The target was a RiboL-PSP-HEPN domain-containing protein from Gammaproteobacteria.

Target sequence: MTSNPVSTYSPTATYLAFEVAINRIDALITTADTFHLQLYYSNVVGAMEKYLYDLYVGEIEACDTAFNLMCELPKFSVQKFPLKQIFNQNIKDIVINSVKNIVWHRINDLDPMFKKTFGIKMNISQKLKNKLATRHHFVHRNGFDLHGNVVSLTLQDVQDAIVVIKDFVIDIDKKFHTYFQSK

Starting minibinder sequence: MRRSSRGRARARIAREVREGARVLDRFFPGLSPRLRRYALRLYRQALELIEREGLSTEEARDRVDDAIERYAEERGSPEDEEELHLAMFQLF

Modelled complex:
Amino acid sequence: MTSNPVSTYSPTATYLAFEVAINRIDALITTADTFHLQLYYSNVVGAMEKYLYDLYVGEIEACDTAFNLMCELPKFSVQKFPLKQIFNQNIKDIVINSVKNIVWHRINDLDPMFKKTFGIKMNISQKLKNKLATRHHFVHRNGFDLHGNVVSLTLQDVQDAIVVIKDFVIDIDKKFHTYFQSK
Amino acid sequence: MRRSSRGRARARIAREVREGARVLDRFFPGLSPRLRRYALRLYRQALELIEREGLSTEEARDRVDDAIERYAEERGSPEDEEELHLAMFQLF
């Protein structure tokens, strides 16, 4: 017995922008030296961050139901504002600014946000966790891991990160498309 | 000679952990006593890493997240992992 057919998937504009960024990186890495490979690796993670940011923030700005669900998250439900700030500014914008200022590559914080707000469970693989951990080493430790060993990146390492992150992002985009059509 | 700068740091960390405990009790009253104790232990360890080893908050949080993953794999459950991550998100 077949389930009801799911709507034909159409990528979000946010995904298309991510895809452009990723394809540009993919085209450039084949001639990169070790230093540029580290920069491109960071840029791959950055493209993921921008996708997640634009998707989430865009929806809570555009949809009051999504905004209200986000406000039920404990992280954001306890915001306190000086009274004079409230009189001079839109409260919705102030709250959204606090959302904008979280760490957008910390996927374990984002997963409950996406689950609460959109009903989306992120597919967080061990491969994805490993790729994000590798990025931490050369961004925060000048190319060394927590044990003082040199973190050496190859072309294959960046290509693998692109595959893993594309798979992660496309899964979210498909689920978001379903969310958007059913709201 | 040594000053009590270590004592001041320890006292500051203890205050932060006590405030963290109040935060968990307020926002996660259903958190089991076992998970609550573990979450606060991780939070204290993160604060100590920042103070004594000079880690950034982000690096210390990454260490906590690695520990949570290992805990969930070895002793806990996916639900425990989710609750611990939510607790850390609130504390950090």
């Amino acid at each position: 017995m077949t389930s009801n057919p799911v709507s034909t998937y159409s990528p979000t504009a946010t995904y298309l922008a991510f895809e452009v960024a990723i394809n540009r990186i993919d085209a450039l890495i084949t001639t990169a030296d070790t230093f540029h490979l580290q920069l491109y690796y960071s840029n791959v993670v950055g493209a993921m961050e921008k996708y997640l940011y634009d998707l989430y923030v865009g929806e809570i700005e555009a949809c009051d139901t999504a905004f209200n669900l986000m406000c039920e998250l404990p992280k954001f439900s306890v915001q306190k504002f000086p009274l004079k700030q409230i009189f001079n500014q839109n409260i919705k914008d102030i709250v959204i600014n606090s959302v904008k200022n979280i760490v957008w590559h910390r996927i374990n914080d984002l997963d409950p946000m996406f689950k609460k707000t959109f009903g989306i469970k992120m597919n967080i693989s061990q491969k994805l966790k490993n790729k994000l951990a590798t990025r931490h080493h050369f961004v925060h430790r000048n190319g060394f891991d927590l044990h003082g060993n040199v973190v050496s990146l190859t072309l294959q390492d960046v290509q693998d990160a692109i595959v893993v992150i594309k798979d992660f992002v496309i899964d979210i985009d498909k689920k978001f498309h379903t969310y958007f059509q059913s709201k | 000679m040594r000053r009590s700068s270590r004592g001041r740091a320890r006292a500051r960390i203890a205050r932060e952990v006590r405030e963290g405990a109040r935060v968990l009790d307020r926002f996660f009253p259903g958190l089991s006593p076992r998970l609550r104790r573990y979450a606060l232990r991780l939070y204290r360890q993160a604060l100590e890493l920042i103070e004594r080893e000079g880690l950034s908050t982000e690096e210390a949080r990454d260490r906590v997240d690695d520990a949570i993953e290992r805990y969930a794999e070895e002793r806990g459950s996916p639900e425990d992992e989710e609750e611990l991550h939510l607790a850390m998100f609130q504390l950090f």

No experiment stands behind the structures or binding outcomes described here; all are computed predictions.

In round 1, after the replacements of arginine 61 to tyrosine and glutamate 69 to arginine in helix 3, the binder showed a large predicted loss in affinity relative to the starting design. Arg61 had formed a salt bridge with target Asp109 while lying against the like-charged target Arg106, and Glu69 had hydrogen-bonded to target Gln126. The variant could not be placed reliably, so its contacts were unknown, and neither replacement could be blamed alone.

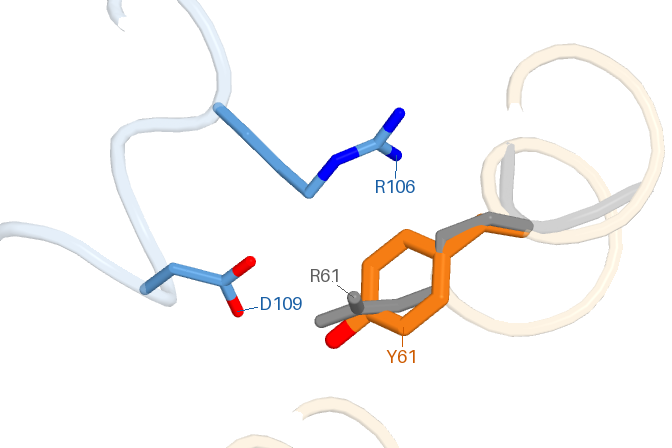
Arginine 61 to tyrosine is overlaid on the earlier pose, with the old side chain gray, the new one orange, and target Arg106 and Asp109 blue. In every panel, a dashed line is a polar contact in that particular model; the description keeps to bonds found in a majority of the models.

In round 2, aspartate 62 to glutamate and phenylalanine 89 to tyrosine made for a much worse predicted binder. Asp62, in helix 3, had paired with target Arg106 and hydrogen-bonded to target His136. Phe89, in helix 4, had nestled among target Lys75, Asp109 and Met113. No dependable pose emerged, though an extra methylene or hydroxyl may have disturbed a close fit.

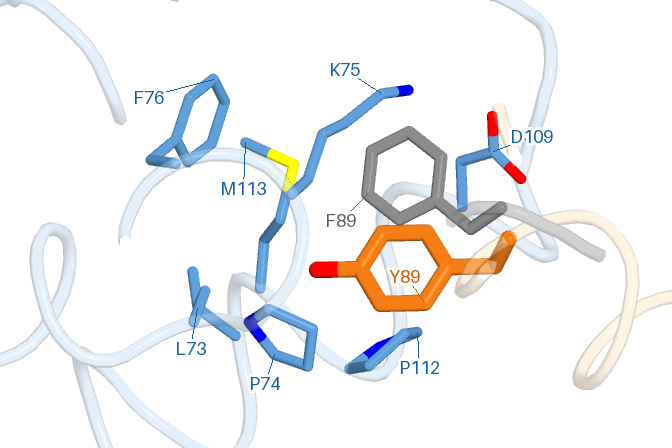
Phenylalanine 89 to tyrosine is shown among target residues including Lys75, Phe76, Asp109 and Met113.

Per the model, arginine 61 to lysine in round 3 probably lowered affinity sharply. The variant's position on the target was uncertain. Since lysine kept the positive charge, the result suggested that the bridge to target Asp109 depended on arginine's reach or on its flat guanidinium group, which can donate several hydrogen bonds.

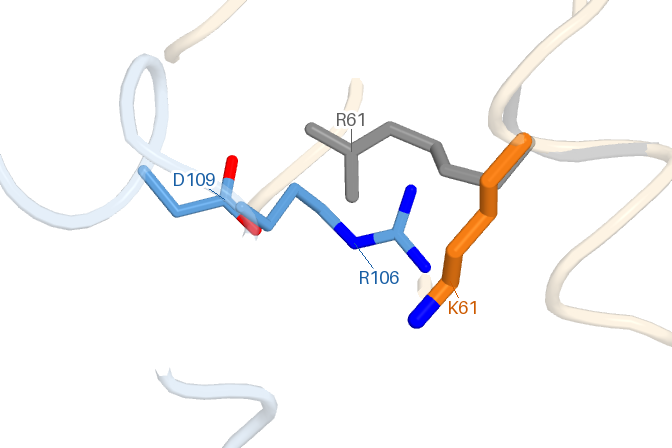
Arginine 61 to lysine is overlaid on the earlier pose beside target Arg106 and Asp109.

In round 4, glutamate 82 to leucine within helix 4 strongly disfavored predicted binding. Glu82 had formed a salt bridge with target Lys121 while sitting near the like-charged target Asp111. Leucine could offer neither attraction nor repulsion by charge. The lost attraction may have mattered more, although no trustworthy pose was available to show it.

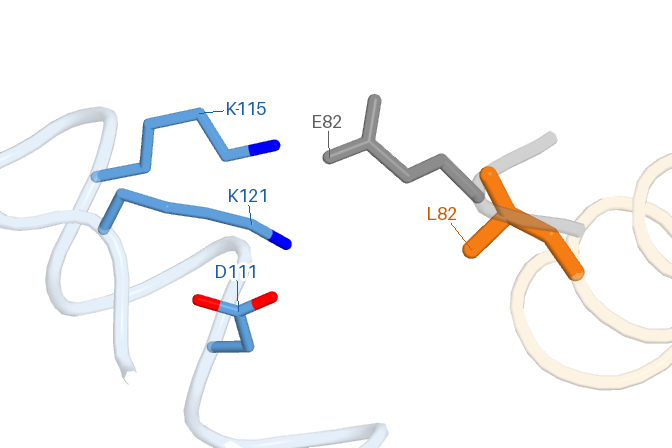
Glutamate 82 to leucine is shown with target Asp111, Lys115 and Lys121.

After arginine 61 to tyrosine alone in round 5, the binder showed a computed loss in affinity relative to the working design, still the starting sequence. Its placement was unresolved, but a neutral ring could not reproduce the salt bridge to target Asp109. The loss was milder than in round 1, suggesting that the charge reversal at binder position 69 had added harm there.

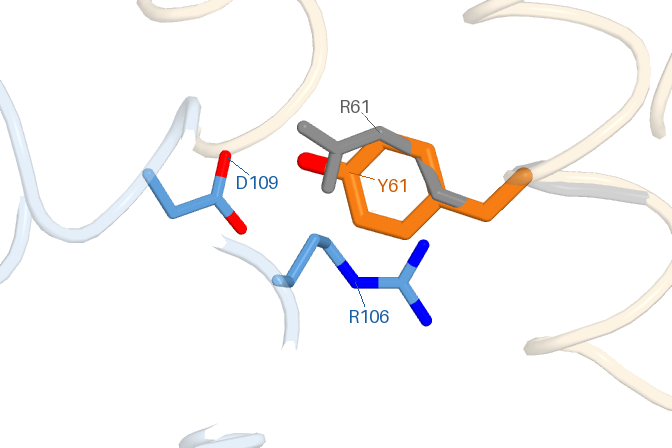
Arginine 61 to tyrosine is superimposed on the earlier pose near target Arg106 and Asp109.

In round 6, glutamine 90 to isoleucine and phenylalanine 92 to tyrosine made for a far poorer binder in the prediction. Gln90, in helix 4, had hydrogen-bonded to the backbone of target Pro74 and Lys75, whereas the terminal Phe92 had only grazed Lys75. Isoleucine's lack of an amide offered a plausible cause, but the replacements were not separated and the new complex remained uncertain.

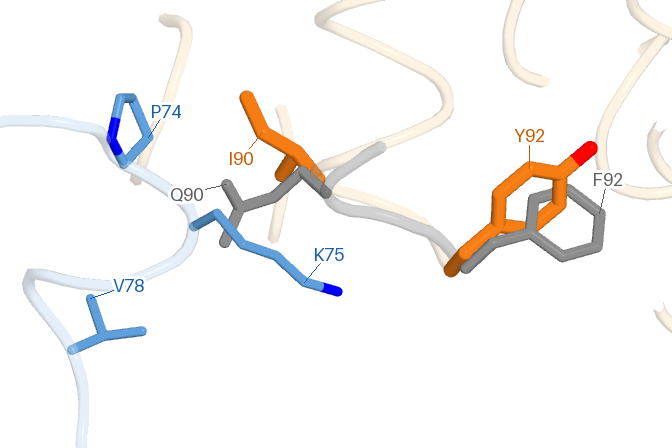
Glutamine 90 to isoleucine and phenylalanine 92 to tyrosine are overlaid on the earlier pose with target Pro74, Lys75 and Val78.

According to the model, phenylalanine 28 to tyrosine in round 7 probably boosted affinity. Phe28, in a binder loop, had made no lasting contact with the target, whereas Tyr28 rested against target Pro74. Electron-rich aromatic rings associate well with proline rings, which may explain the gain. This variant became the working design.

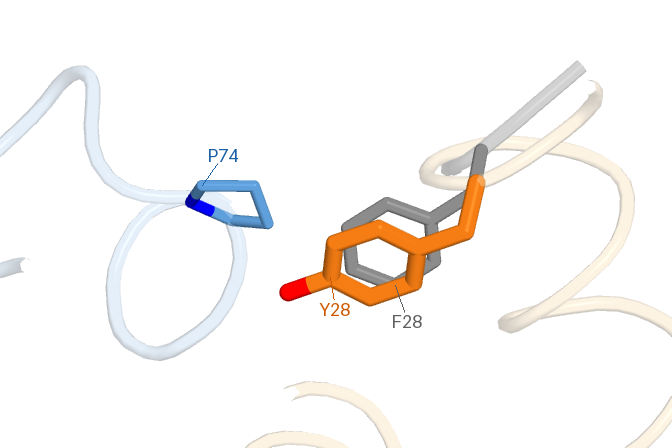
Phenylalanine 28 to tyrosine is shown with target Pro74.

In round 8, arginine 61 to glutamine and leucine 86 to glutamine disfavored modelled binding. Gln61 still touched target Arg106 but had no salt bridge to target Asp109. In helix 4, Gln86 met target Pro112 as leucine had, setting a polar side chain against a nonpolar ring. The binder shifted, and its Glu82 gained a bridge to target Lys115, while hydrogen bonds from Asp62 to target His140 and from Gln90 to the target Lys75 backbone disappeared. Either replacement could have contributed, and neither was kept.

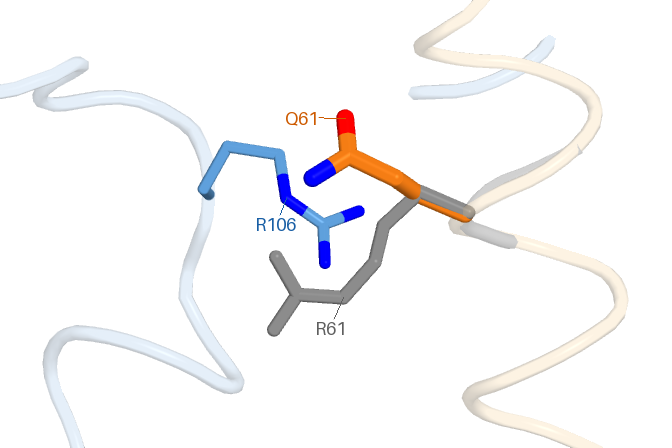
Arginine 61 to glutamine is shown beside target Arg106, with the old binder laid onto the new pose.

After tyrosine 38 to glutamate and valine 64 to isoleucine in round 9, the binder showed a large predicted gain in affinity over the working design. Neither position, in helices 2 and 3 respectively, held a steady contact with the target before or after, yet the pose moved. Binder Arg26 came against target Lys80, and Glu58 gained a hydrogen bond to target His105 and a salt bridge to target Arg106. That arginine parted from binder Arg61 and Asp62, and binder Phe27 left target Pro74.

Altered internal packing or surface charge may have reseated the helices, but the contacts did not reveal the cause or which replacement mattered. Both joined Tyr28 in the working design.

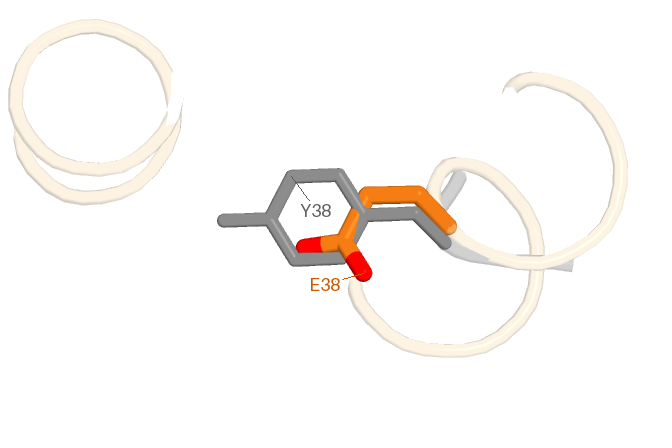
Tyrosine 38 to glutamate is shown with the old binder laid onto the new pose and no target residue near enough to draw.

In round 10, glutamate 69 to tryptophan made for a much weaker predicted binder. In the working design, Glu69 now formed a salt bridge with target Lys129. Tryptophan lay against that lysine but could not balance its charge. Binder Glu58 also lost its bridge to target Arg106, and Glu59 its hydrogen bond to target His137. Aromatic bulk appeared to be a poor substitute for the ion pair.

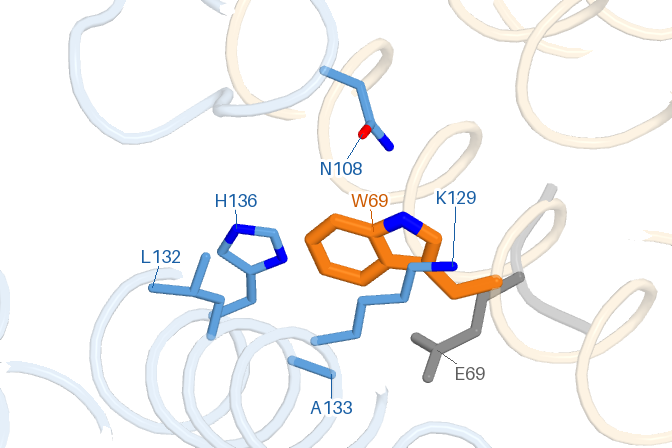
Glutamate 69 to tryptophan is shown near target Asn108, Lys129 and Leu132, with the old binder laid onto the new pose.

Per the model, glutamate 82 to alanine in round 11 probably reduced affinity greatly. Glu82 had by this stage paired with target Lys115, and the alanine variant gave no credible pose. That a small neutral residue fared badly, as leucine had earlier, pointed to the missing carboxylate more than to crowding.

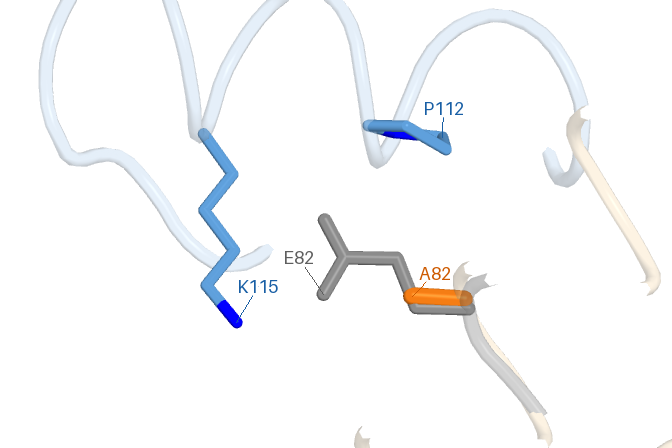
Glutamate 82 to alanine is overlaid on the earlier pose with target Pro112 and Lys115.

In round 12, aspartate 62 to leucine and glutamine 90 to tyrosine heavily disfavored computed binding. Asp62 had hydrogen-bonded to target His136, which Leu62 merely touched. Gln90 had bonded to the backbone of target Lys75, whereas Tyr90 leaned on target Pro74. The pose shifted, and binder Phe27 gained contact with that proline while Tyr28 lost it. Both replacements traded hydrogen bonding for packing, a likely cost that could not be divided between them.

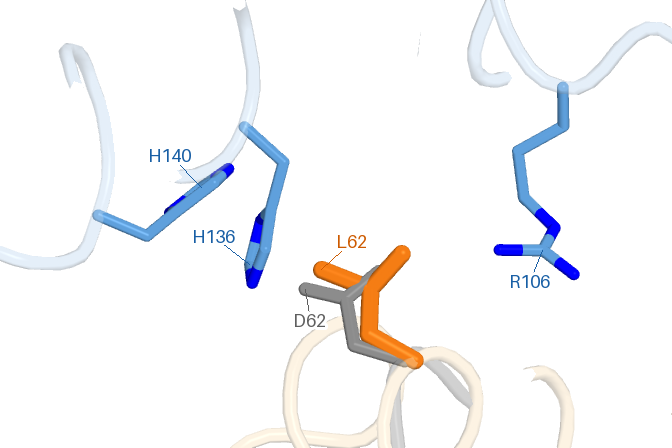
Aspartate 62 to leucine is shown with target Arg106, His136 and His140, with the old binder laid onto the new pose.

After aspartate 65 to tyrosine in round 13, the binder showed a steep predicted loss in affinity relative to the working design. Asp65, in helix 3, had hydrogen-bonded to target Asn108. Tyr65 stayed against that residue but bonded to target Asp109 instead. Despite new packing elsewhere, hydrogen bonds from binder Glu58 to target His105 and from binder Asp62 to target His136 were lost. Accommodating the ring may have unsettled the polar contacts along the helix.

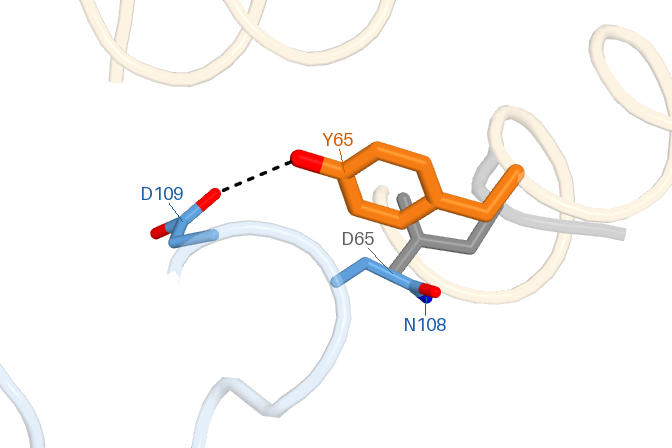
Aspartate 65 to tyrosine is shown with target Asn108 and Asp109.

In round 14, glutamate 82 to aspartate and phenylalanine 89 to tyrosine made for a far worse modelled binder. The shorter Asp82 kept the bridge to target Lys115 but sat near the negative target Asp111. Tyr89 still touched target Lys75, Ile102 and Asp109, but lost the contact with target Met113 and the backbone hydrogen bond to Lys75. Charge repulsion and a poorly accommodated hydroxyl were both plausible causes; as in round 2, Tyr89 was not tested alone.

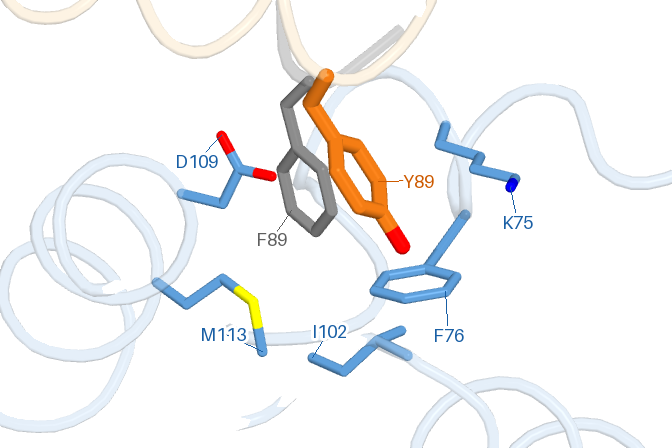
Phenylalanine 89 to tyrosine is shown with target Lys75, Phe76, Ile102, Asp109 and Met113.

By the model's account, glutamate 82 to leucine in round 15 probably cut affinity severely. As in round 4, the variant could not be positioned with confidence. The target partner at stake was now Lys115 rather than Lys121, suggesting that an acid mattered here in either setting.

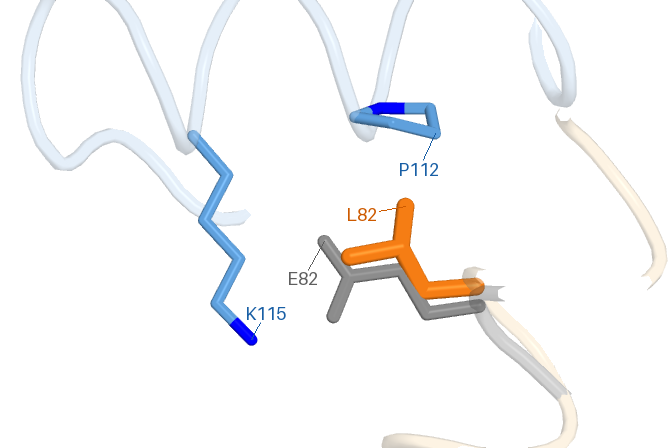
Glutamate 82 to leucine is overlaid on the earlier pose beside target Pro112 and Lys115.

In round 16, arginine 26 to phenylalanine and glutamate 82 to proline strongly disfavored predicted binding. Arg26, in helix 1, had lain against target Lys80 despite their like charges. Proline removed the acid that paired with target Lys115 and, lacking a backbone amide hydrogen, may also have distorted helix 4. No reliable pose resulted, and the effect of Phe26 itself remained unknown.

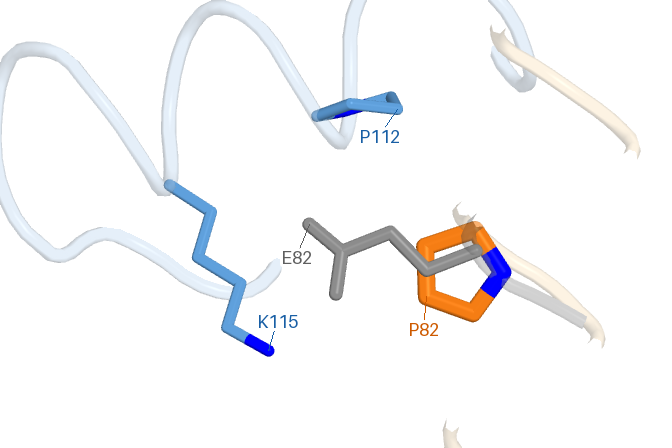
Glutamate 82 to proline is overlaid on the earlier pose near target Pro112 and Lys115.

The best design overall came from round 9 and carried phenylalanine 28 to tyrosine, tyrosine 38 to glutamate and valine 64 to isoleucine. It was predicted to bind far better than the start, with a confidently modelled interface.

Final sequence: MRRSSRGRARARIAREVREGARVLDRFYPGLSPRLRREALRLYRQALELIEREGLSTEEARDRIDDAIERYAEERGSPEDEEELHLAMFQLF

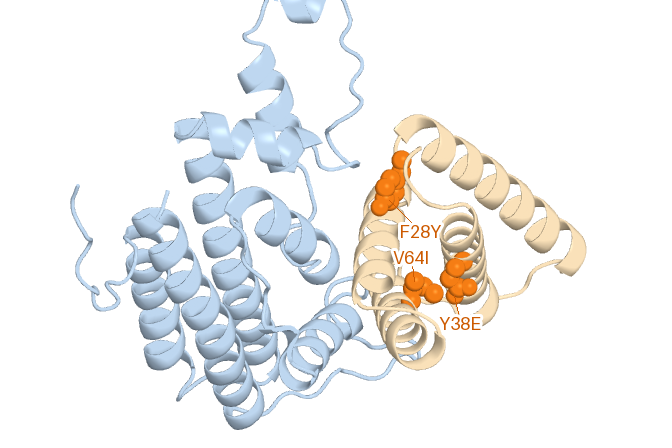
The whole final complex is shown with the target pale blue, the binder pale orange, and side chains that differ from the start as orange spheres.

For this target, the predictions favored an acidic face on binder helix 3. Glu58 met target His105 and Arg106, Glu59 met target His137 and Arg141, and Asp66 and Glu69 paired with target Lys129. Asp62 and Asp65 hydrogen-bonded to target His136 and Asn108, respectively. Amid these acids, position 61 favored arginine, opposite target Asp109.

On helix 4, the favored arrangement had glutamate at 82 for target Lys115, leucine at 86 against target Pro74 and Pro112, phenylalanine at 89 against target Ile102 and Met113, and glutamine at 90 for the target Lys75 backbone. Support for the last three came only from paired replacements. Tyrosine at binder position 28 helped beside target Pro74, and Glu38 and Ile64 helped as a pair without steady target contact.

The predictions argued against exchanging interface acids or hydrogen-bonding side chains for hydrophobic bulk, and against assuming that a similar residue, such as lysine for Arg61, would serve equally well.